# Side-chain swaps in a nanobody designed against SrrA

The target is the bacterial transcriptional regulatory protein SrrA, possibly a single domain of it: MRRNHSPVSDVLKFRDLTIDPHEFRVLKGDEEVHLLPKEFRLLEFLVRHPNQVFSAEELLASVWESDTDALLDTVRGHVTRLRKKLDSEGMSSIIATVYGVGYKLGPDNA

The starting nanobody, numbered sequentially rather than by antibody convention, is: QVQLVESGGGLVQVGGSLRLSCVVSGSISSDNLYGWYRQAPGKRREMVADIWDDGSTRYAGSVKGRFTISRDNAKKTSYLQMNNVKPEDTGVYYCRLHSERIYWGQGTQVTVSS

Backbone model:
């Protein structure tokens, strides 16, 4: 039996981040951090595909789908802003660069 | 100052159609997301549909195939076309704008009568 509809229960967790894709909200620890829609969409995409490396072209296609004005530098800019908003001192970045290849979600820092 | 004004709510017969509009005034980021949410009495507010600035959309499973969200960027307006409405679609419908911050409208009542 398949459920037809359920309340929002798909809260994502990564390090000290709590990510609510239903309302596009992110908490870092106990503080809400405001993300623009495409910043949120990029973060959510990476968190849903841990341990996978995506080229800038693949991220552009997956996150900016029909946006004909988006450029590869758009991806880099969003990665930079996400790091600035969500990285913690003394820890590796929440988004790792795999040089020559692309980006992946950083380790969950166990 | 950003403000969101919903209109188009009201009474609609089961199986009928209704179109909601949300007009945004004020200056907003070009990276923005319009959404429609609804709340029935005694239930928490739930997502109905959203549409990104690039036109991509997402729908709650309960409305997929019956409701259509659209936007007019020149008019800063989002629309929710509600077709083949059911009694469970009754509730207060809120437009939501995700821009440099989250904005909510005041809500418009939709009542589906048999």

All structures and effects on binding are a model's informed estimates, not measurements.

## Arginine 58 to methionine

The binder's Arg58, in CDR2, hydrogen-bonds to the backbone of target Pro21 and rests against target Phe24. With methionine here, predicted engagement falls below that of the starting design, which remains the template. Met58 only grazes target Arg3, the pose shifts, and the binder loses backbone hydrogen bonds to target His22 and Glu23. Arginine's hydrogen bond probably helps position this edge of the interface.

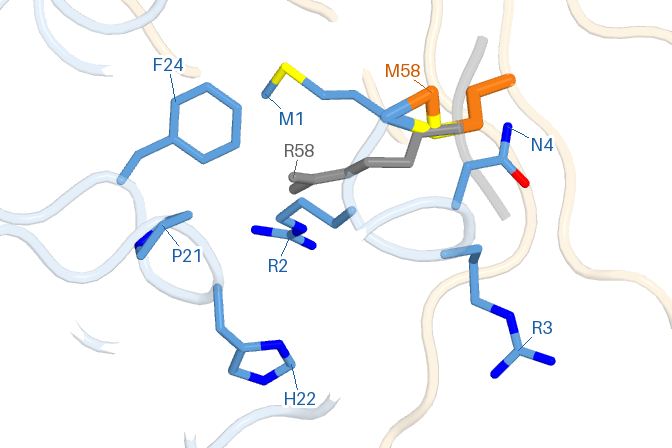
Arginine 58 (gray) to methionine (orange), with target residues including Pro21, His22 and Phe24 in blue. Here and below, any dashes link polar atoms that lie close in one sampled model; the text follows the consensus of the predictions, so the two can differ.

## Histidine 98 to phenylalanine, glutamate 100 to aspartate

In CDR3, His98 contacts target Phe24 and Pro37 and hydrogen-bonds to the backbone of target Leu35, while Glu100's backbone bonds to target His34. These swaps are expected to weaken the complex. No reliable pose emerges, perhaps because phenylalanine lacks histidine's hydrogen-bonding nitrogens.

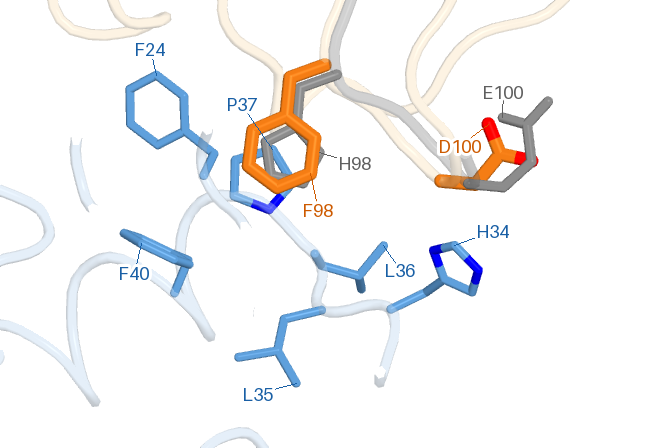
Histidine 98 to phenylalanine and glutamate 100 to aspartate, near target His34, Leu35 and Pro37.

## Leucine 33 to glutamine, arginine 96 to lysine

Leu33 in CDR1 lies against target Phe24 and Pro37, and Arg96 in CDR3 bonds to the backbone of target Glu23. Set against the template, this design's predicted binding is far inferior, and its placement is uncertain. Glutamine may be too polar for these rings, or lysine may not reproduce arginine's bonding geometry.

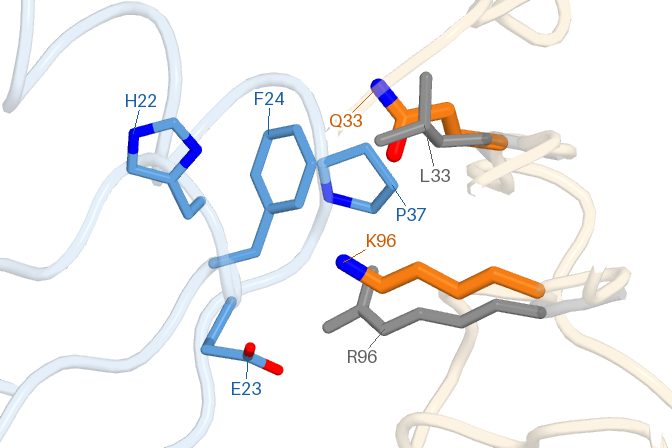
Leucine 33 to glutamine and arginine 96 to lysine, near target Glu23, Phe24 and Pro37.

## Aspartate 31 to phenylalanine, aspartate 54 to arginine

Asp31 in CDR1 contacts target Pro37 and Lys38, bonding to the lysine's backbone. Asp54 in CDR2 forms a salt bridge with that lysine and touches target Asp67. According to the model, the swaps likely diminish binding greatly. No dependable complex results, plausibly because acidic partners of target Lys38 give way to bulk and positive charge.

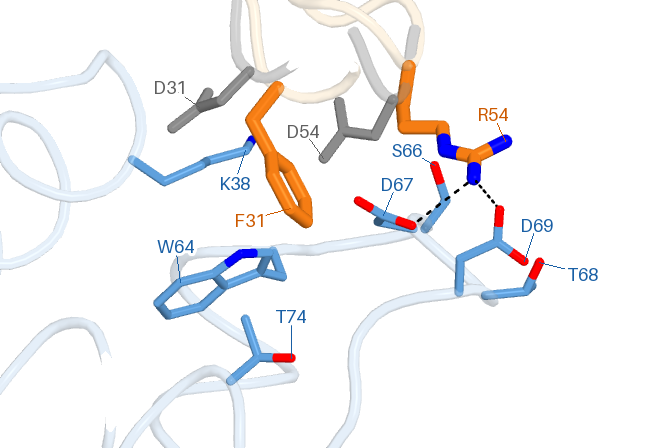
Aspartate 31 to phenylalanine and aspartate 54 to arginine, near target Lys38 and Asp67.

## Aspartate 50 to tryptophan, histidine 98 to leucine

The binder's Asp50, in CDR2, and His98 both touch target Phe24. The predicted outlook for this design is strongly negative, and the model cannot place it confidently. Tryptophan may crowd the target's ring, while leucine cannot keep the side-chain hydrogen bonding of histidine.

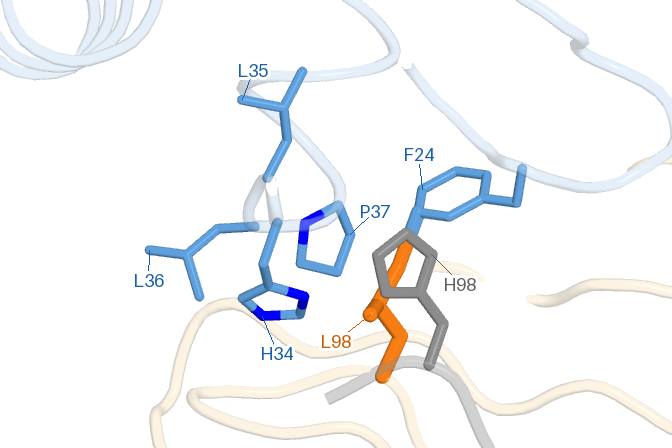
Histidine 98 to leucine, near target Phe24, Leu35 and Pro37.

## Histidine 98 to phenylalanine

Here His98, the partner of target Phe24, Leu35 and Pro37, is the only residue swapped. Carrying phenylalanine, the binder is predicted to attach far less firmly, with no trustworthy pose. This swap alone therefore does damage, suggesting that a ring is insufficient without histidine's polarity or compactness.

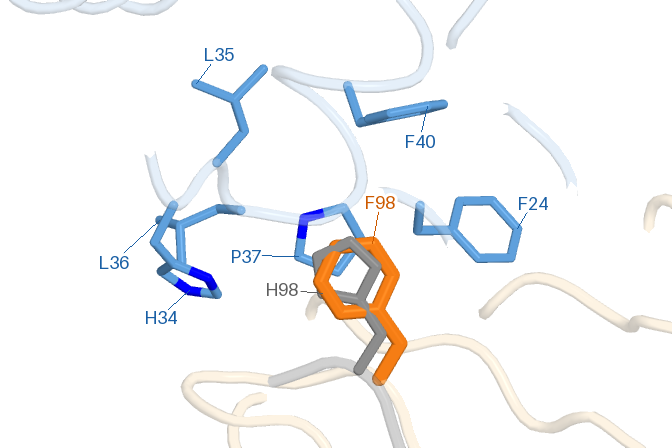
Histidine 98 to phenylalanine, near target Phe24, Leu35 and Pro37.

## Arginine 58 to leucine, arginine 96 to tyrosine

The binder's Arg58 and Arg96 bond to the backbone of target Pro21 and Glu23, respectively. Modelled engagement drops far below the template's. The pose is unresolved, consistent with this target loop needing long hydrogen-bond donors, although the swaps cannot be separated.

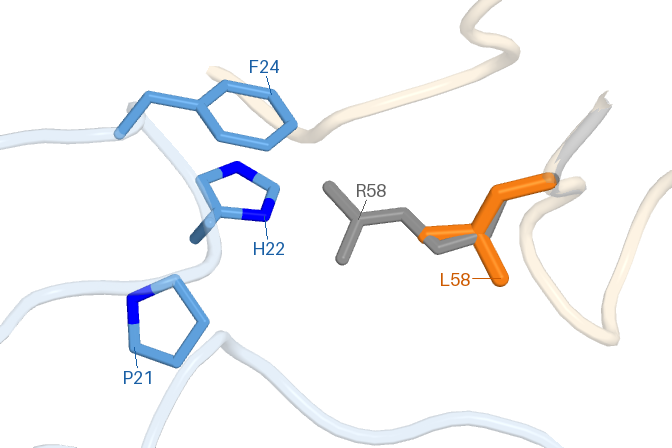
Arginine 58 to leucine, laid onto the template's pose near target Pro21, His22 and Phe24.

## Tryptophan 52 to proline, histidine 98 to tyrosine

Trp52 in CDR2 spans target Phe24, Pro37, Lys38 and Arg41, while His98 bonds to target Leu35. The pair is expected to weaken the complex severely. No convincing arrangement appears. Proline removes a broad contact surface and may distort CDR2, and tyrosine may fit as poorly as phenylalanine.

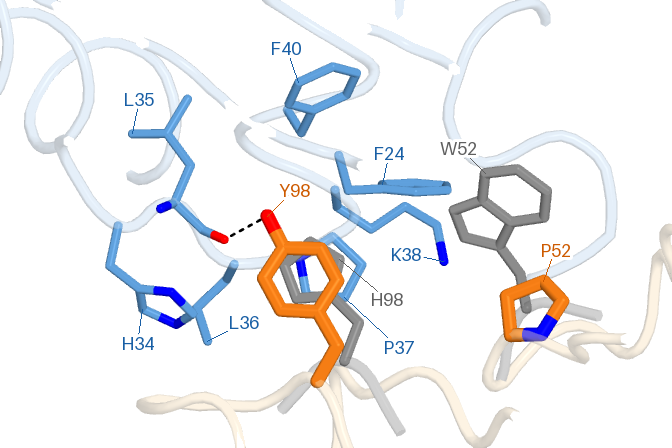
Tryptophan 52 to proline and histidine 98 to tyrosine, near target Phe24, Leu35, Pro37 and Lys38.

## Serine 99 to methionine, isoleucine 102 to threonine

In CDR3, Ser99 bonds through its backbone to target His34, and Ile102 leans on that histidine. This design's computed binding is superior, and it becomes the template. Met99 keeps the backbone bond, while Thr102 scarcely reaches the target. Binder His98 now contacts target His34, and binder Asp31 gains a salt bridge with target Lys38, though Arg58 leaves target Phe24. The benefit may therefore be indirect.

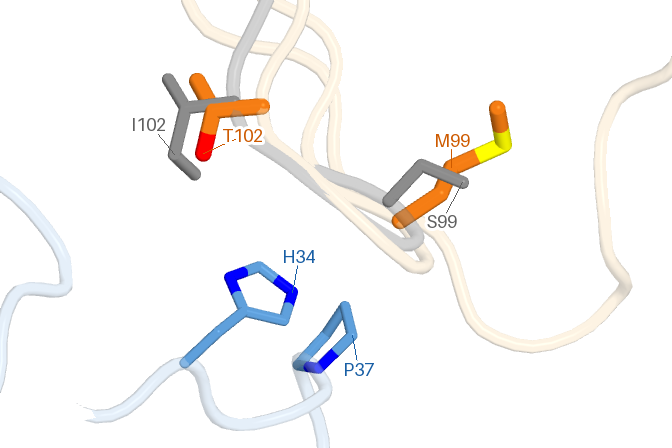
Serine 99 to methionine and isoleucine 102 to threonine, near target His34 and Pro37.

## Aspartate 54 to threonine

In the new template, Asp54 forms a salt bridge with target Arg41 but sits near the like charge of target Glu65. The model suggests that threonine enhances binding, and the swap is carried forward. Thr54 touches and hydrogen-bonds to target Glu65, which also gains a bond from binder Ser56. Replacing repulsion with a neutral donor apparently outweighs the lost salt bridge.

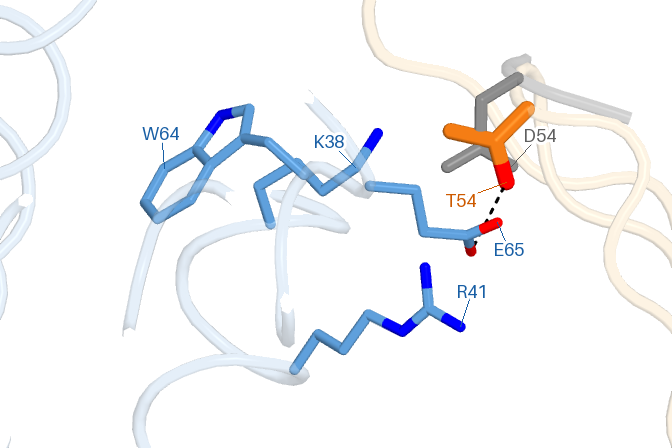
Aspartate 54 to threonine, near target Arg41 and Glu65.

## Arginine 58 to tyrosine, arginine 101 to histidine

Arg58 still bonds to target Pro21, whereas Arg101 in CDR3 merely brushes target His34. The predicted outlook is negative, so the template stands. Tyr58 finds no stable partner, and His101 remains peripheral. As with methionine, losing the bond at position 58 is the likely cost.

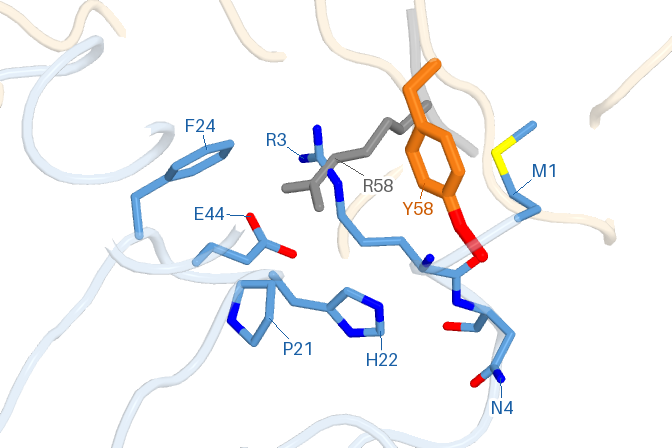
Arginine 58 to tyrosine, near target Pro21, Phe24 and Glu44.

## Aspartate 50 to asparagine, arginine 101 to histidine

Asp50 lies against target Phe24, and Arg101 skims target His34. With both swaps, the binder should attach more firmly according to the model, and this design becomes the template. Both positions keep their contacts, while binder Arg96 and His98 lose touch with target Phe24, and Trp52 with target Lys38. The contacts do not explain the gain, though a neutral amide may sit more comfortably beside an aromatic ring.

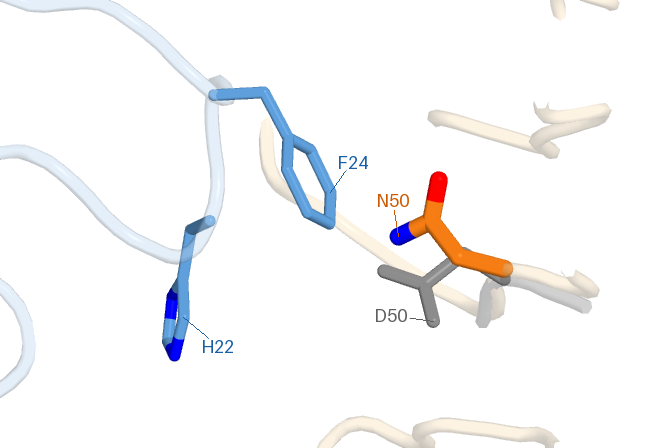
Aspartate 50 to asparagine, near target His22 and Phe24.

## Aspartate 53 to phenylalanine, serine 56 to glycine

In CDR2, Asp53 forms a salt bridge with target Lys38, and Ser56 bonds to target Glu65. Predicted engagement is greatly reduced relative to the template. Phe53 makes no lasting contact and Gly56 hardly meets the glutamate, so either lost polar interaction could be responsible.

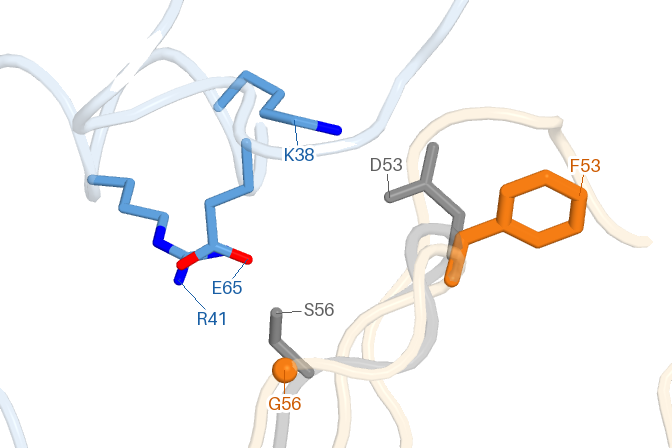
Aspartate 53 to phenylalanine and serine 56 to glycine, near target Lys38 and Glu65.

## Glutamate 100 to aspartate

The binder's Glu100 bonds through its backbone to target His34 and now touches target Leu36. The swap is expected to leave the complex essentially unchanged, and is not kept. Asp100 retains the bond without the leucine contact, suggesting that the backbone matters most here.

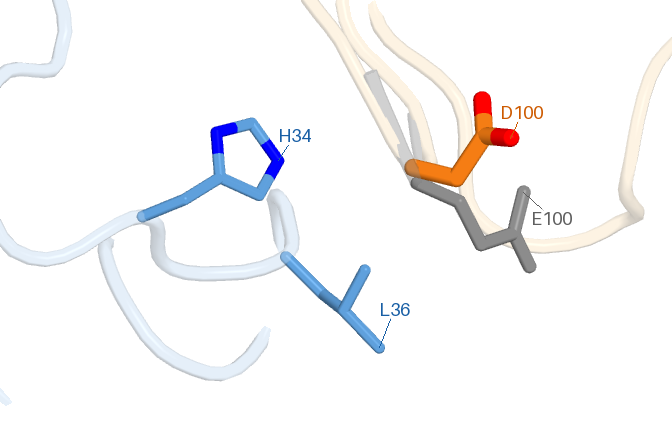
Glutamate 100 to aspartate, near target His34 and Leu36.

## Leucine 33 to aspartate, histidine 101 to arginine

Leu33 covers target Phe24 and Pro37, while His101 lies at the fringe of target His34. This design's predicted binding is far inferior, with no settled pose. Since earlier templates accommodate Arg101, the likelier cause is a charge placed against nonpolar rings.

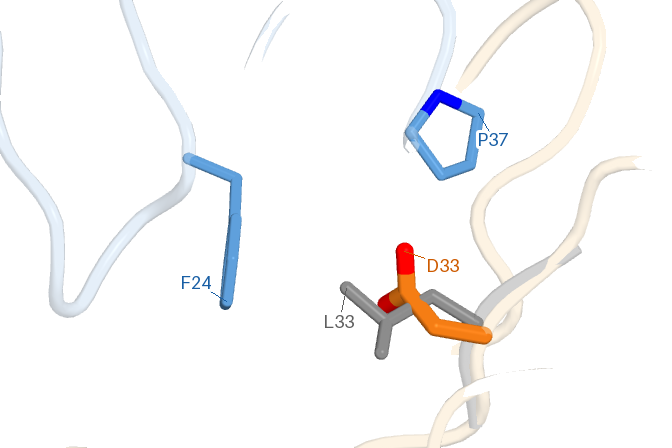
Leucine 33 to aspartate, laid onto the template's pose near target Phe24 and Pro37.

## Methionine 99 to serine, histidine 101 to arginine

Met99's backbone bonds to target His34, which His101 only grazes. By the model's account, restoring the starting residues likely has little effect, and the template stays. The contacts persist. Unless these swaps offset each other, the earlier gains probably owe more to Thr102 and Asn50.

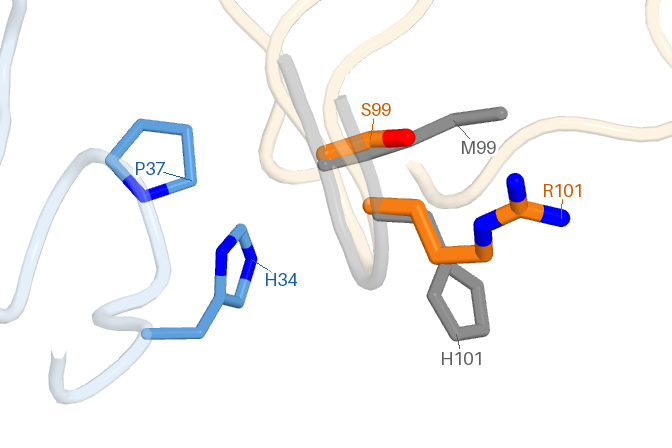
Methionine 99 to serine and histidine 101 to arginine, near target His34 and Pro37.

## Asparagine 32 to glycine, serine 56 to glycine

Asn32 in CDR1 lightly touches target Pro37, and Ser56 bonds to target Glu65. The computed outlook is strongly negative. Gly32 has no steady partner, Gly56 loses the hydrogen bond, and binder Asp31 gives up its packing on target Pro37 and Lys38 and its backbone bond to the latter. Glycine may loosen CDR1, compounding the loss in CDR2.

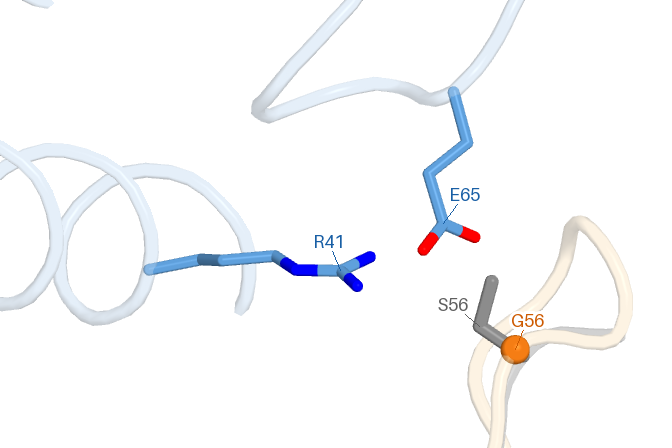
Serine 56 to glycine, near target Arg41 and Glu65.

## Aspartate 31 to serine, asparagine 32 to tyrosine

Asp31 engages target Pro37 and both the backbone and charge of target Lys38, while Asn32 brushes the proline. Carrying these swaps, the binder is predicted to attach far less firmly. Its position is uncertain, perhaps because serine forfeits the salt bridge or tyrosine disturbs the loop.

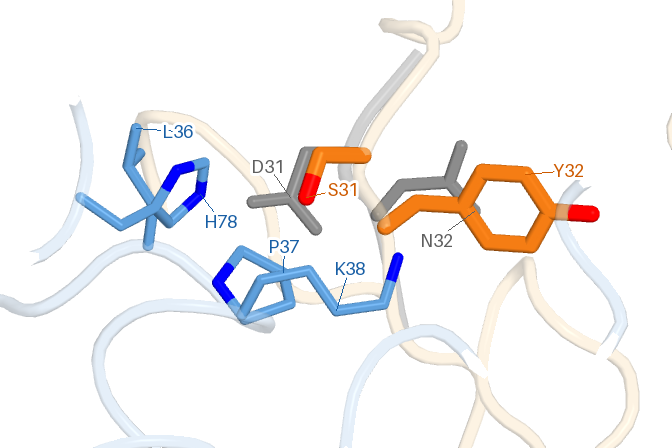
Aspartate 31 to serine and asparagine 32 to tyrosine, near target Pro37 and Lys38.

## The resulting design and what SrrA favors

The best design combines aspartate 50 to asparagine, aspartate 54 to threonine, serine 99 to methionine, arginine 101 to histidine and isoleucine 102 to threonine. It has a confidently modelled interface and far better predicted binding than the start.

Its sequence is: QVQLVESGGGLVQVGGSLRLSCVVSGSISSDNLYGWYRQAPGKRREMVANIWDTGSTRYAGSVKGRFTISRDNAKKTSYLQMNNVKPEDTGVYYCRLHMEHTYWGQGTQVTVSS

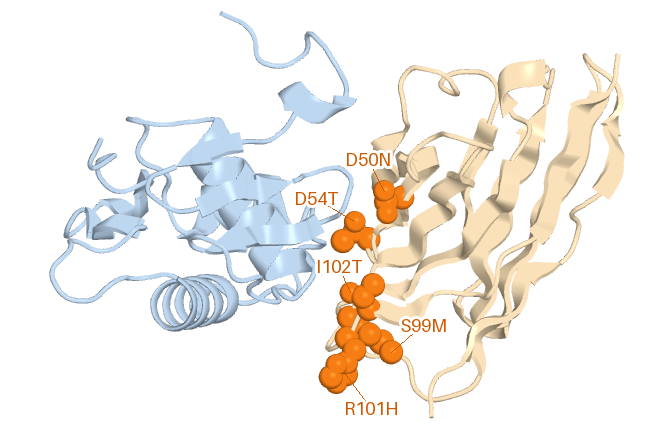
The final complex, with the target pale blue, the binder pale orange and the swapped side chains as orange spheres.

The predictions favor a nonpolar center, with binder Leu33 against target Phe24 and Pro37, and Trp52 against target Phe24 and Arg41. Around it, they favor acids at binder positions 31 and 53 for target Lys38, and small neutral donors at 54 and 56 for target Glu65. Binder Arg58, Arg96 and His98 supply hydrogen bonds to the target's backbone, with Arg58 also pairing with target Glu44. The framework's Tyr37, Arg45 and Met47, never varied, meet target His22 and Glu23. Binder positions 99 to 101 appear more tolerant, as their bonds to target His34 come from the backbone of 99 and 100.

Single swaps argue against phenylalanine at binder position 98, methionine at 58 and an acid at 54. Paired swaps argue, less certainly, against polar residues at 33, bulk at 50, proline at 52, glycine at 32 or 56, and removing the acids that face target Lys38.